Reading the interface of a minibinder and a transcriptional repressor

The surface this binder covers runs from a loop near the target's N-terminus, across a helix, to a strand and loop bearing both acidic and basic side chains. The target is a transcriptional repressor, possibly just one domain of it, from unclassified Candidatus Margulisiibacteriota. The binder is an 83-residue minibinder that meets it with two helices.

Target sequence: MEIRESIIRSLKQHSLKVTPQRIAIMEYLSGTKAHPTAENIRAALEKTFPSLSFATIYNTLEMLVETKLVSRLKISEESRINYDFFTDPHHHFYCRICGKVLDVHISCDVARKREVDGHCIEEVHGYFKGVCSQCR

Starting binder: QTAQDKIEDALEEASQEFFAQLERAKPALEEREKKGLEPVLEVTVEGFTFTIRGKTMEQFEYNFPEAKAEFYRAYKRKLRAAQ

All structures and outcomes here are computed from models of the interface, and none is measured. Each variant is made from, and compared with, the reference, meaning the best design so far. Changes are always in the binder.

1. What happens to predicted affinity when A3E, D5E, E46K and R77K are introduced? It holds about steady, and the reference stays. Binder positions 3, 46 and 77 have no lasting contact with the target before or after. At position 5, in the first helix, glutamate lies against target K17 as aspartate did, so the interface has little reason to respond.

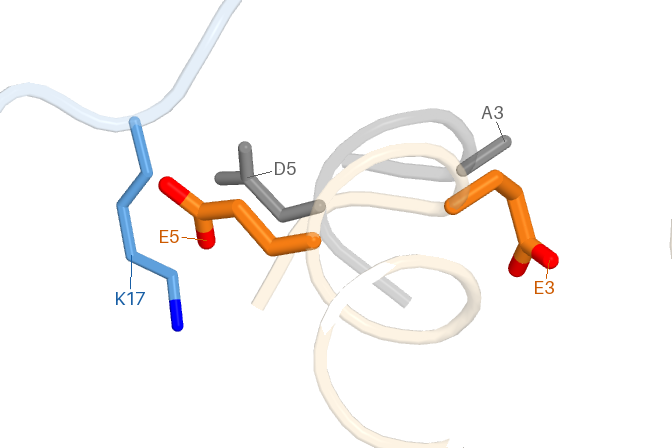
D5E and A3E are shown with target K17, with old side chains gray, new ones orange and target residues blue. Throughout, dashed lines are the polar contacts of just the one model drawn; the text goes by what most predictions agree on, which may be fewer bonds.

2. Is it true that D9P and S15R would leave binding unaffected? No, predicted binding drops, and the variant has no reliable placement on the target. In the reference, binder D9 forms a salt bridge with target K17, while binder S15 hydrogen-bonds to the backbone of target A55 and rests on N59. Proline removes a charge and may disturb the first helix, and arginine may be too large for the serine's place. Neither change is kept.

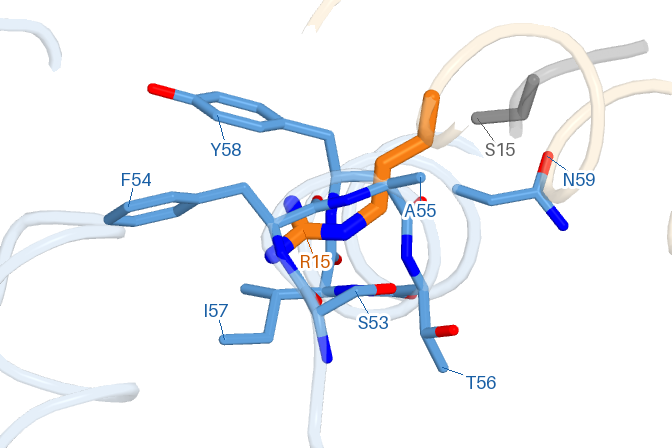
S15R is laid onto the earlier design's pose, with target residues S53 to N59.

3. How do Q16H, Y62D, P65A and E66F affect recognition of the target? Predicted recognition improves, and this variant becomes the reference. In the second helix, binder Y62 lay along target E77 to R80. Its replacement, D62, forms salt bridges with target K74 and R80 and hydrogen-bonds to the backbone of I81. Binder E66 only grazed target I81, whereas F66 lies against R72, K74 and I81. Binder A65 keeps the proline's contact with target Y58, and H16 only brushes target A55 and T56. An acid between two bases and a ring on nonpolar atoms both make chemical sense, but the gain belongs to the four changes together.

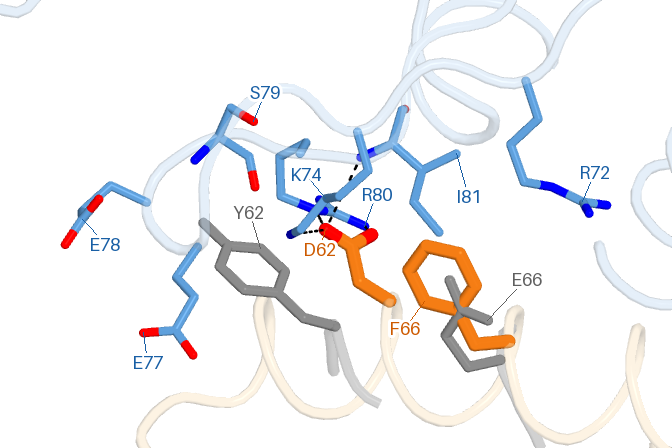
Y62D and E66F are shown with target R72, K74 and E77 to I81.

4. What do E12Q, F19I, Q59E and D62S do to affinity? Predicted affinity falls sharply, with no dependable model of the complex, and the reference stands. Binder E12 and Q59 had only glancing contacts, with target N59 and E77 respectively. More seems at stake at binder F19, whose ring covers target F54, A55 and Y58, and at D62, whose salt bridges serine cannot make.

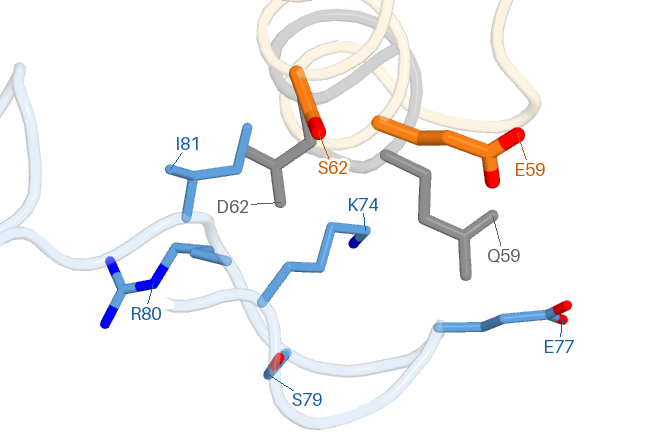
D62S and Q59E are shown with target K74, E77, S79, R80 and I81.

5. Would E8F alone leave binding as it is? No, binding is predicted to drop steeply, and the change is discarded. Binder E8, in the first helix, sits against target L16 and forms a salt bridge with R22. With phenylalanine there, the binder cannot be placed with confidence. A ring could in principle touch leucine, but it cannot pair with arginine's charge, which suggests that the acid matters here.

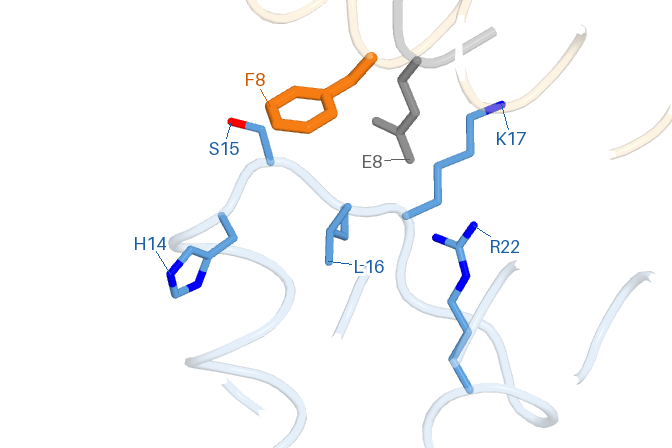
E8F is shown with target H14 to K17 and R22.

6. How well is the target recognised after F19Y, Q59E, E61A and F66Y? Predicted recognition suffers badly, the binding mode becomes uncertain, and nothing is carried forward. The tyrosines add hydroxyls where binder F19 meets target F54, A55 and Y58 and where F66 meets R72, K74 and I81. E61A gives up a salt bridge with target R80, though it also removes an acid near target E39. Q59E adds one beside target E77. These effects cannot be separated.

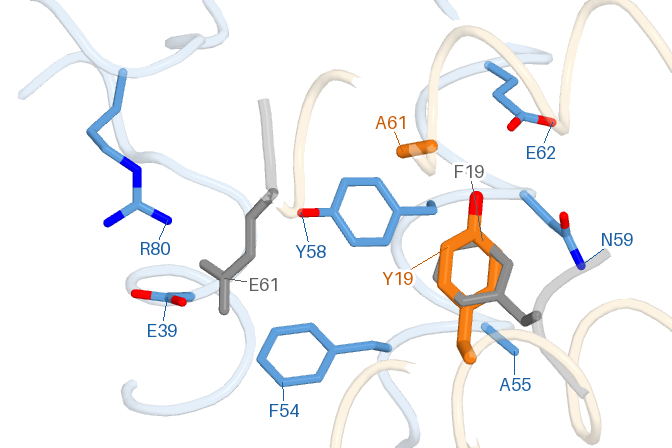
F19Y and E61A are shown with target E39, F54, A55, Y58, N59, E62 and R80.

7. Where does affinity go with E12R and D62N? It is predicted to fall a long way, and no convincing pose emerges, so the reference is unchanged. Asparagine has nearly the shape of binder D62 but lacks the charge that pairs with target K74 and R80. That is a plausible cause, although the long, basic arginine at binder position 12, near target N59, may also contribute.

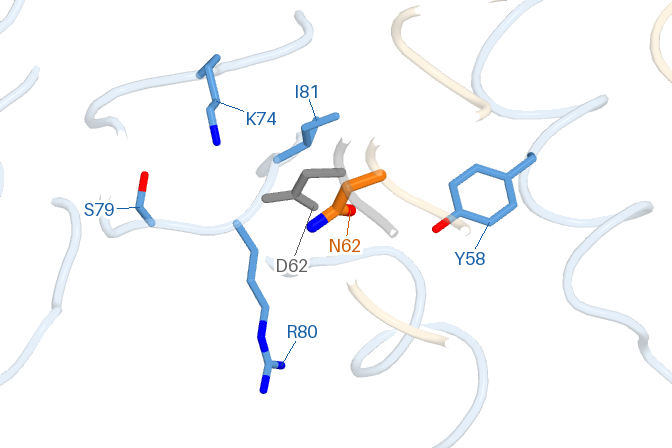
D62N is shown with target Y58, K74, S79, R80 and I81.

8. Is binding indifferent to D9S, S15I, D62E and A69T? No, predicted binding is much weaker, and the variant, which has no trustworthy pose, is set aside. Binder position 62 stays acidic but grows longer, and D9S forfeits the salt bridge with target K17. The other changes put branched side chains where small ones sat, binder S15 against target N59 and A69 near target E62 and R72. Crowding is possible but not demonstrated.

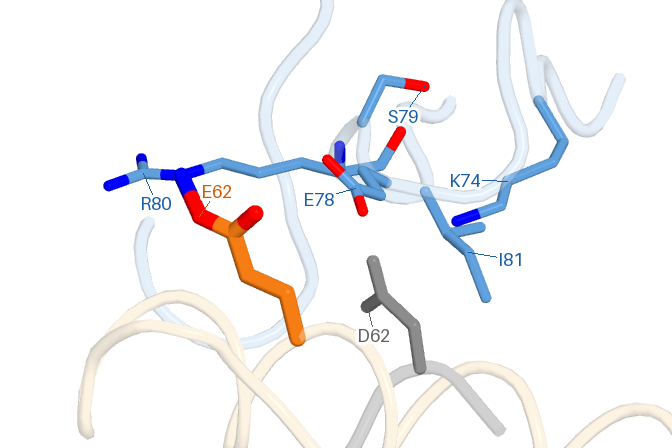
D62E is shown with target K74 and E78 to I81.

9. What is the effect of E58Q on recognition? Predicted recognition improves greatly, and this variant becomes the reference. Binder E58, in the second helix, rested on target R80. Glutamine keeps that contact and adds a hydrogen bond to the backbone of target E78, while binder S15 gains contact with target A55. The amide can donate a hydrogen bond, as a carboxylate cannot, and losing a negative charge near target E77 and E78 probably helps too.

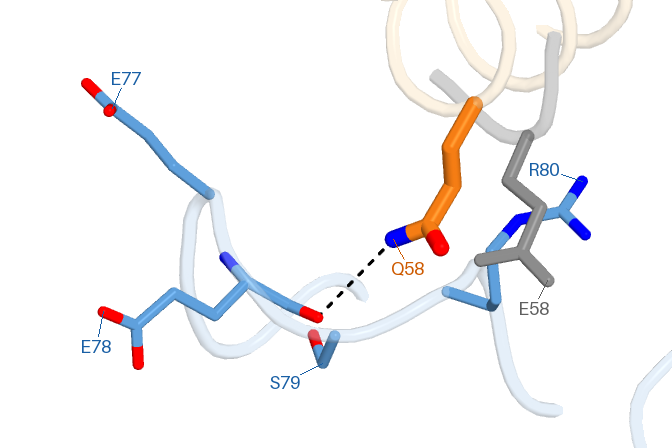
E58Q is shown with target E77 to R80.

10. What happens to affinity with D5E, E12R, E61T and A69L? Predicted affinity falls heavily, the placement is unreliable, and the reference stays. In that reference, binder E12 hydrogen-bonds to target T56 and N59, E61 pairs with target R80, and A69 sits close against target E62. All three now have quite different side chains. D5E, beside target K17, was tolerated in variant 1 and seems the least likely cause.

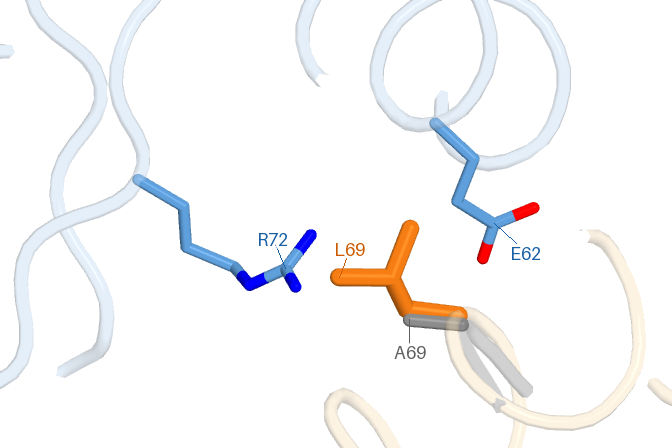
A69L is laid onto the earlier design's pose, with target E62 and R72.

11. Would D5Y and K68E leave binding untouched? No, predicted binding drops, and both are rejected. Binder Y5 still lies against target K17. Binder K68, however, had a salt bridge with target E62, and E68 merely skims target Y58, perhaps repelled by that nearby acid. Binder E12 also loses its hydrogen bonds to target T56 and N59. New links from binder L11 and S15 to target N59, and from binder R73 to target E62, evidently do not compensate.

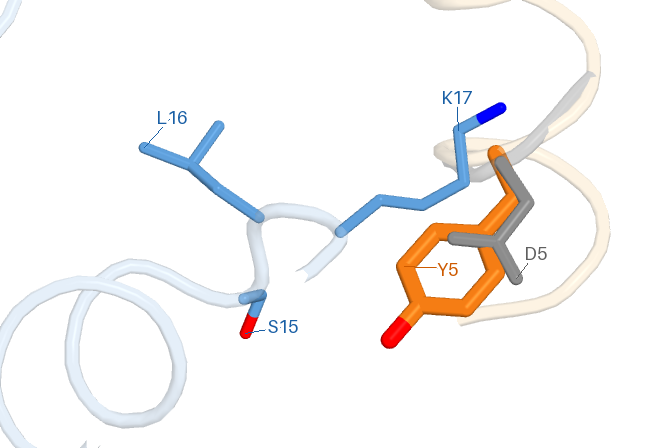
D5Y is shown with target S15, L16 and K17.

12. How does D62Q bear on recognition? Predicted recognition suffers greatly, and aspartate is retained. Binder Q62 touches target K74 and hydrogen-bonds to the backbone of E77, but the salt bridges with K74 and R80 and the backbone bond to I81 are gone. Binder Q58 also loses its contact with target R80. As a lone change, this is the clearest evidence that a short acid suits the site better than a longer, neutral amide.

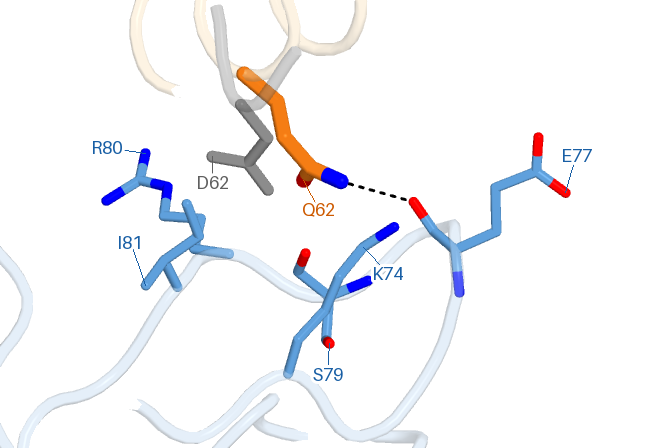
D62Q is shown with target K74, E77, S79, R80 and I81.

13. What becomes of affinity with Q4P and D5G? It falls steeply in the prediction, which yields no firm pose, and the reference holds. Binder Q4 hardly reaches target S15 and L16, and D5 rests on target K17. Such modest contacts do not readily explain the loss. Proline and glycine side by side may instead loosen the start of the first helix.

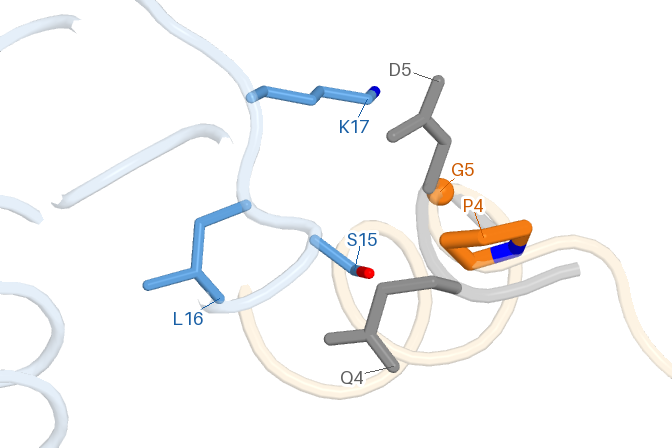
Q4P and D5G are shown with target S15, L16 and K17.

14. Is it true that E8R, L11A, Q58I and A69L would make no difference? No, predicted binding drops sharply, with no credible pose, and none is kept. E8R puts a positive charge where the binder paired with target R22. Isoleucine cannot make the side-chain hydrogen bond from binder Q58 to target E78, and A69L adds bulk against target E62. Binder L11 scarcely touched target N59. No single change can be blamed.

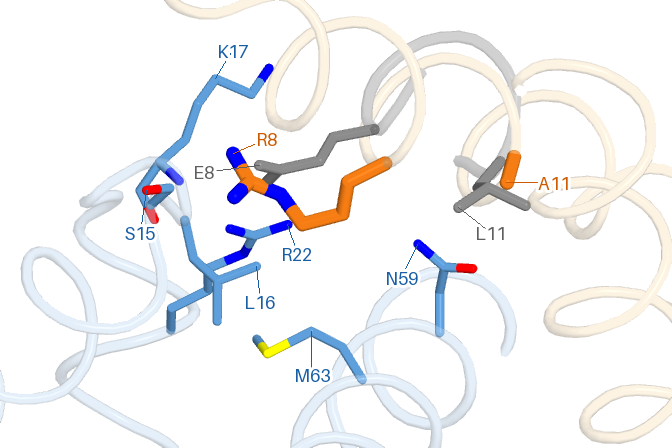
E8R and L11A are laid onto the earlier design's pose, with target S15 to K17, R22, N59 and M63.

15. How is recognition affected by F50Y and K68F? It is predicted to improve, and this variant becomes the reference. Binder position 50, in a strand, makes no stable target contact with either ring. Binder F68 exchanges lysine's salt bridge with target E62 for packing across Y58, N59 and E62. Meanwhile binder R73 pairs with target E62, and binder S15 shifts its hydrogen bond from target A55 to N59. The broad contact of F68 is the likelier source of the gain, though it is not tested alone.

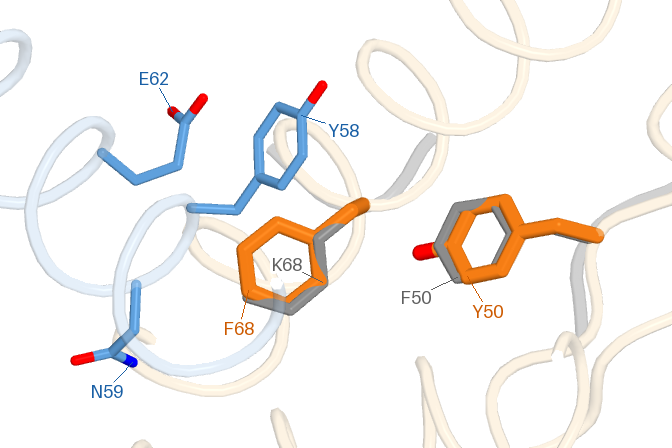
K68F and F50Y are shown with target Y58, N59 and E62.

16. What do E8H, D62E, F66W and F68H do to affinity? Predicted affinity falls markedly, and the reference stays. Binder H8 still touches target L16 but loses K17 and R22. Binder E62 keeps a salt bridge with target K74 but loses the one with R80 and the backbone bond to I81, so charge alone may not suffice there. Binder W66 no longer reaches target K74, H68 retains only target Y58, and binder E61 loses its salt bridge with target R80.

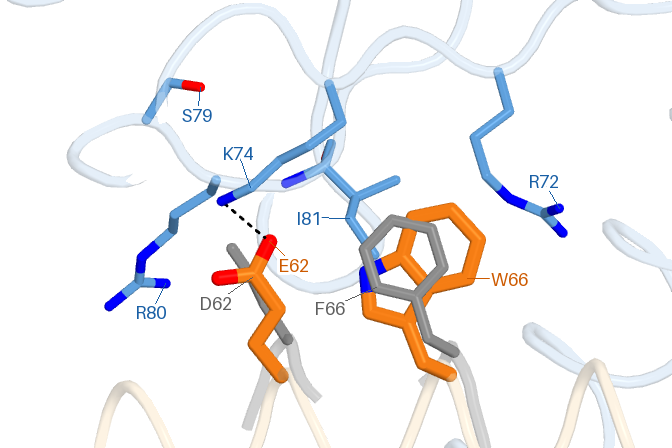
D62E and F66W are shown with target R72, K74, S79, R80 and I81.

17. Would binding be unmoved by E8M, D9P, D62E and K76M? No, it is predicted to be far weaker, and the variant is dropped. The binder shifts on the target. Its M8 touches only target S15, while P9 and M76 lose steady contact, ending salt bridges to target R22, K17 and E66 respectively. Binder E62 holds target K74 and I81 but not R80. Losing charge pairs on both helices probably lets the binder slide.

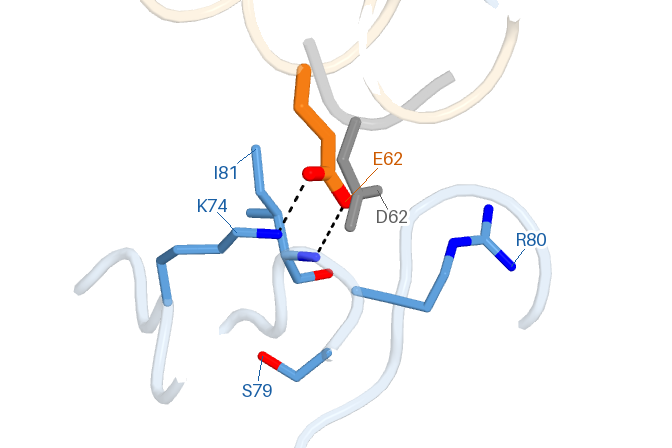
D62E is shown with target K74, S79, R80 and I81.

18. What does F66L mean for recognition? Predicted recognition looks essentially the same, and the reference keeps phenylalanine. Binder L66 still packs against target I81 but no longer reaches R72 or K74. Those extra contacts apparently add little, and nonpolar contact with I81 may be most of what this position supplies.

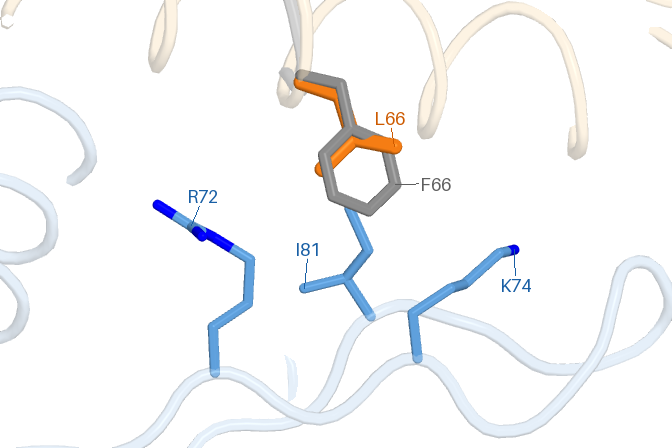
F66L is shown with target R72, K74 and I81.

19. What happens to affinity with F19G? Predicted affinity falls sharply, and the change is not kept. Binder F19 covers target F54, A55 and Y58, whereas glycine only just meets A55. Binder E12 also loses its hydrogen bond to target T56, and a new contact from binder F64 to target Y58 does not make up the loss. The ring probably anchors the first helix, which glycine may also destabilise.

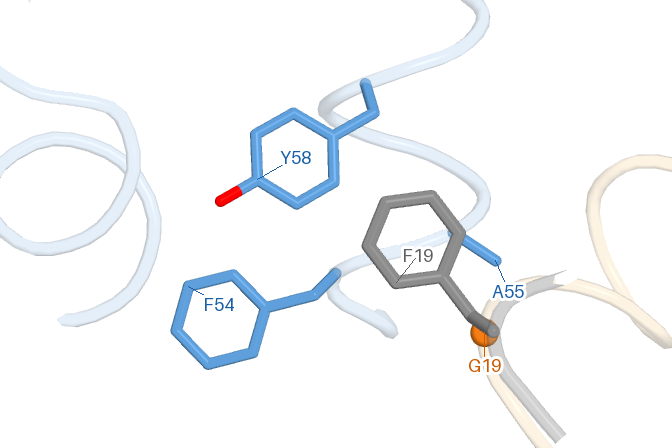
F19G is shown with target F54, A55 and Y58.

The best design overall is variant 15, which carries Q16H, F50Y, E58Q, Y62D, P65A, E66F and K68F. Its interface is modelled with confidence, and it is predicted to bind far better than the starting design.

Final binder: QTAQDKIEDALEEASHEFFAQLERAKPALEEREKKGLEPVLEVTVEGFTYTIRGKTMQQFEDNFAFAFAEFYRAYKRKLRAAQ

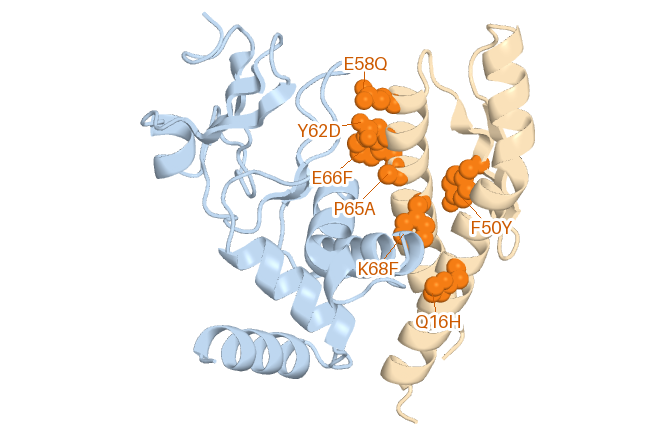
The whole final complex is shown with the target pale blue, the binder pale orange and side chains that differ from the start as orange spheres.

For this target, the predictions favor nonpolar packing in the middle of the site with matched charges on either side. Single changes give the firmest guidance. Binder position 8 favors glutamate facing target R22, and position 19 a phenylalanine over target F54, A55 and Y58. Position 62 favors aspartate between target K74 and R80. Position 58, beside target R80, does better with neutral glutamine than with glutamate, although the glutamine's bond to the target backbone is not evident in the final model. Position 66 accepts either phenylalanine or leucine against target I81.

With less certainty, since the evidence comes from combined changes, the predictions favor phenylalanine at binder position 68 over target Y58, N59 and E62, and small side chains at binder 15 and 69. They also favor keeping the salt bridges from binder D9, E61 and K76 to target K17, R80 and E66 respectively. They argue against removing the acids at binder 8 and 62 or the ring at 19, and more tentatively against lengthening the acid at 62, placing an acid at 68, or putting proline or glycine in the first helix.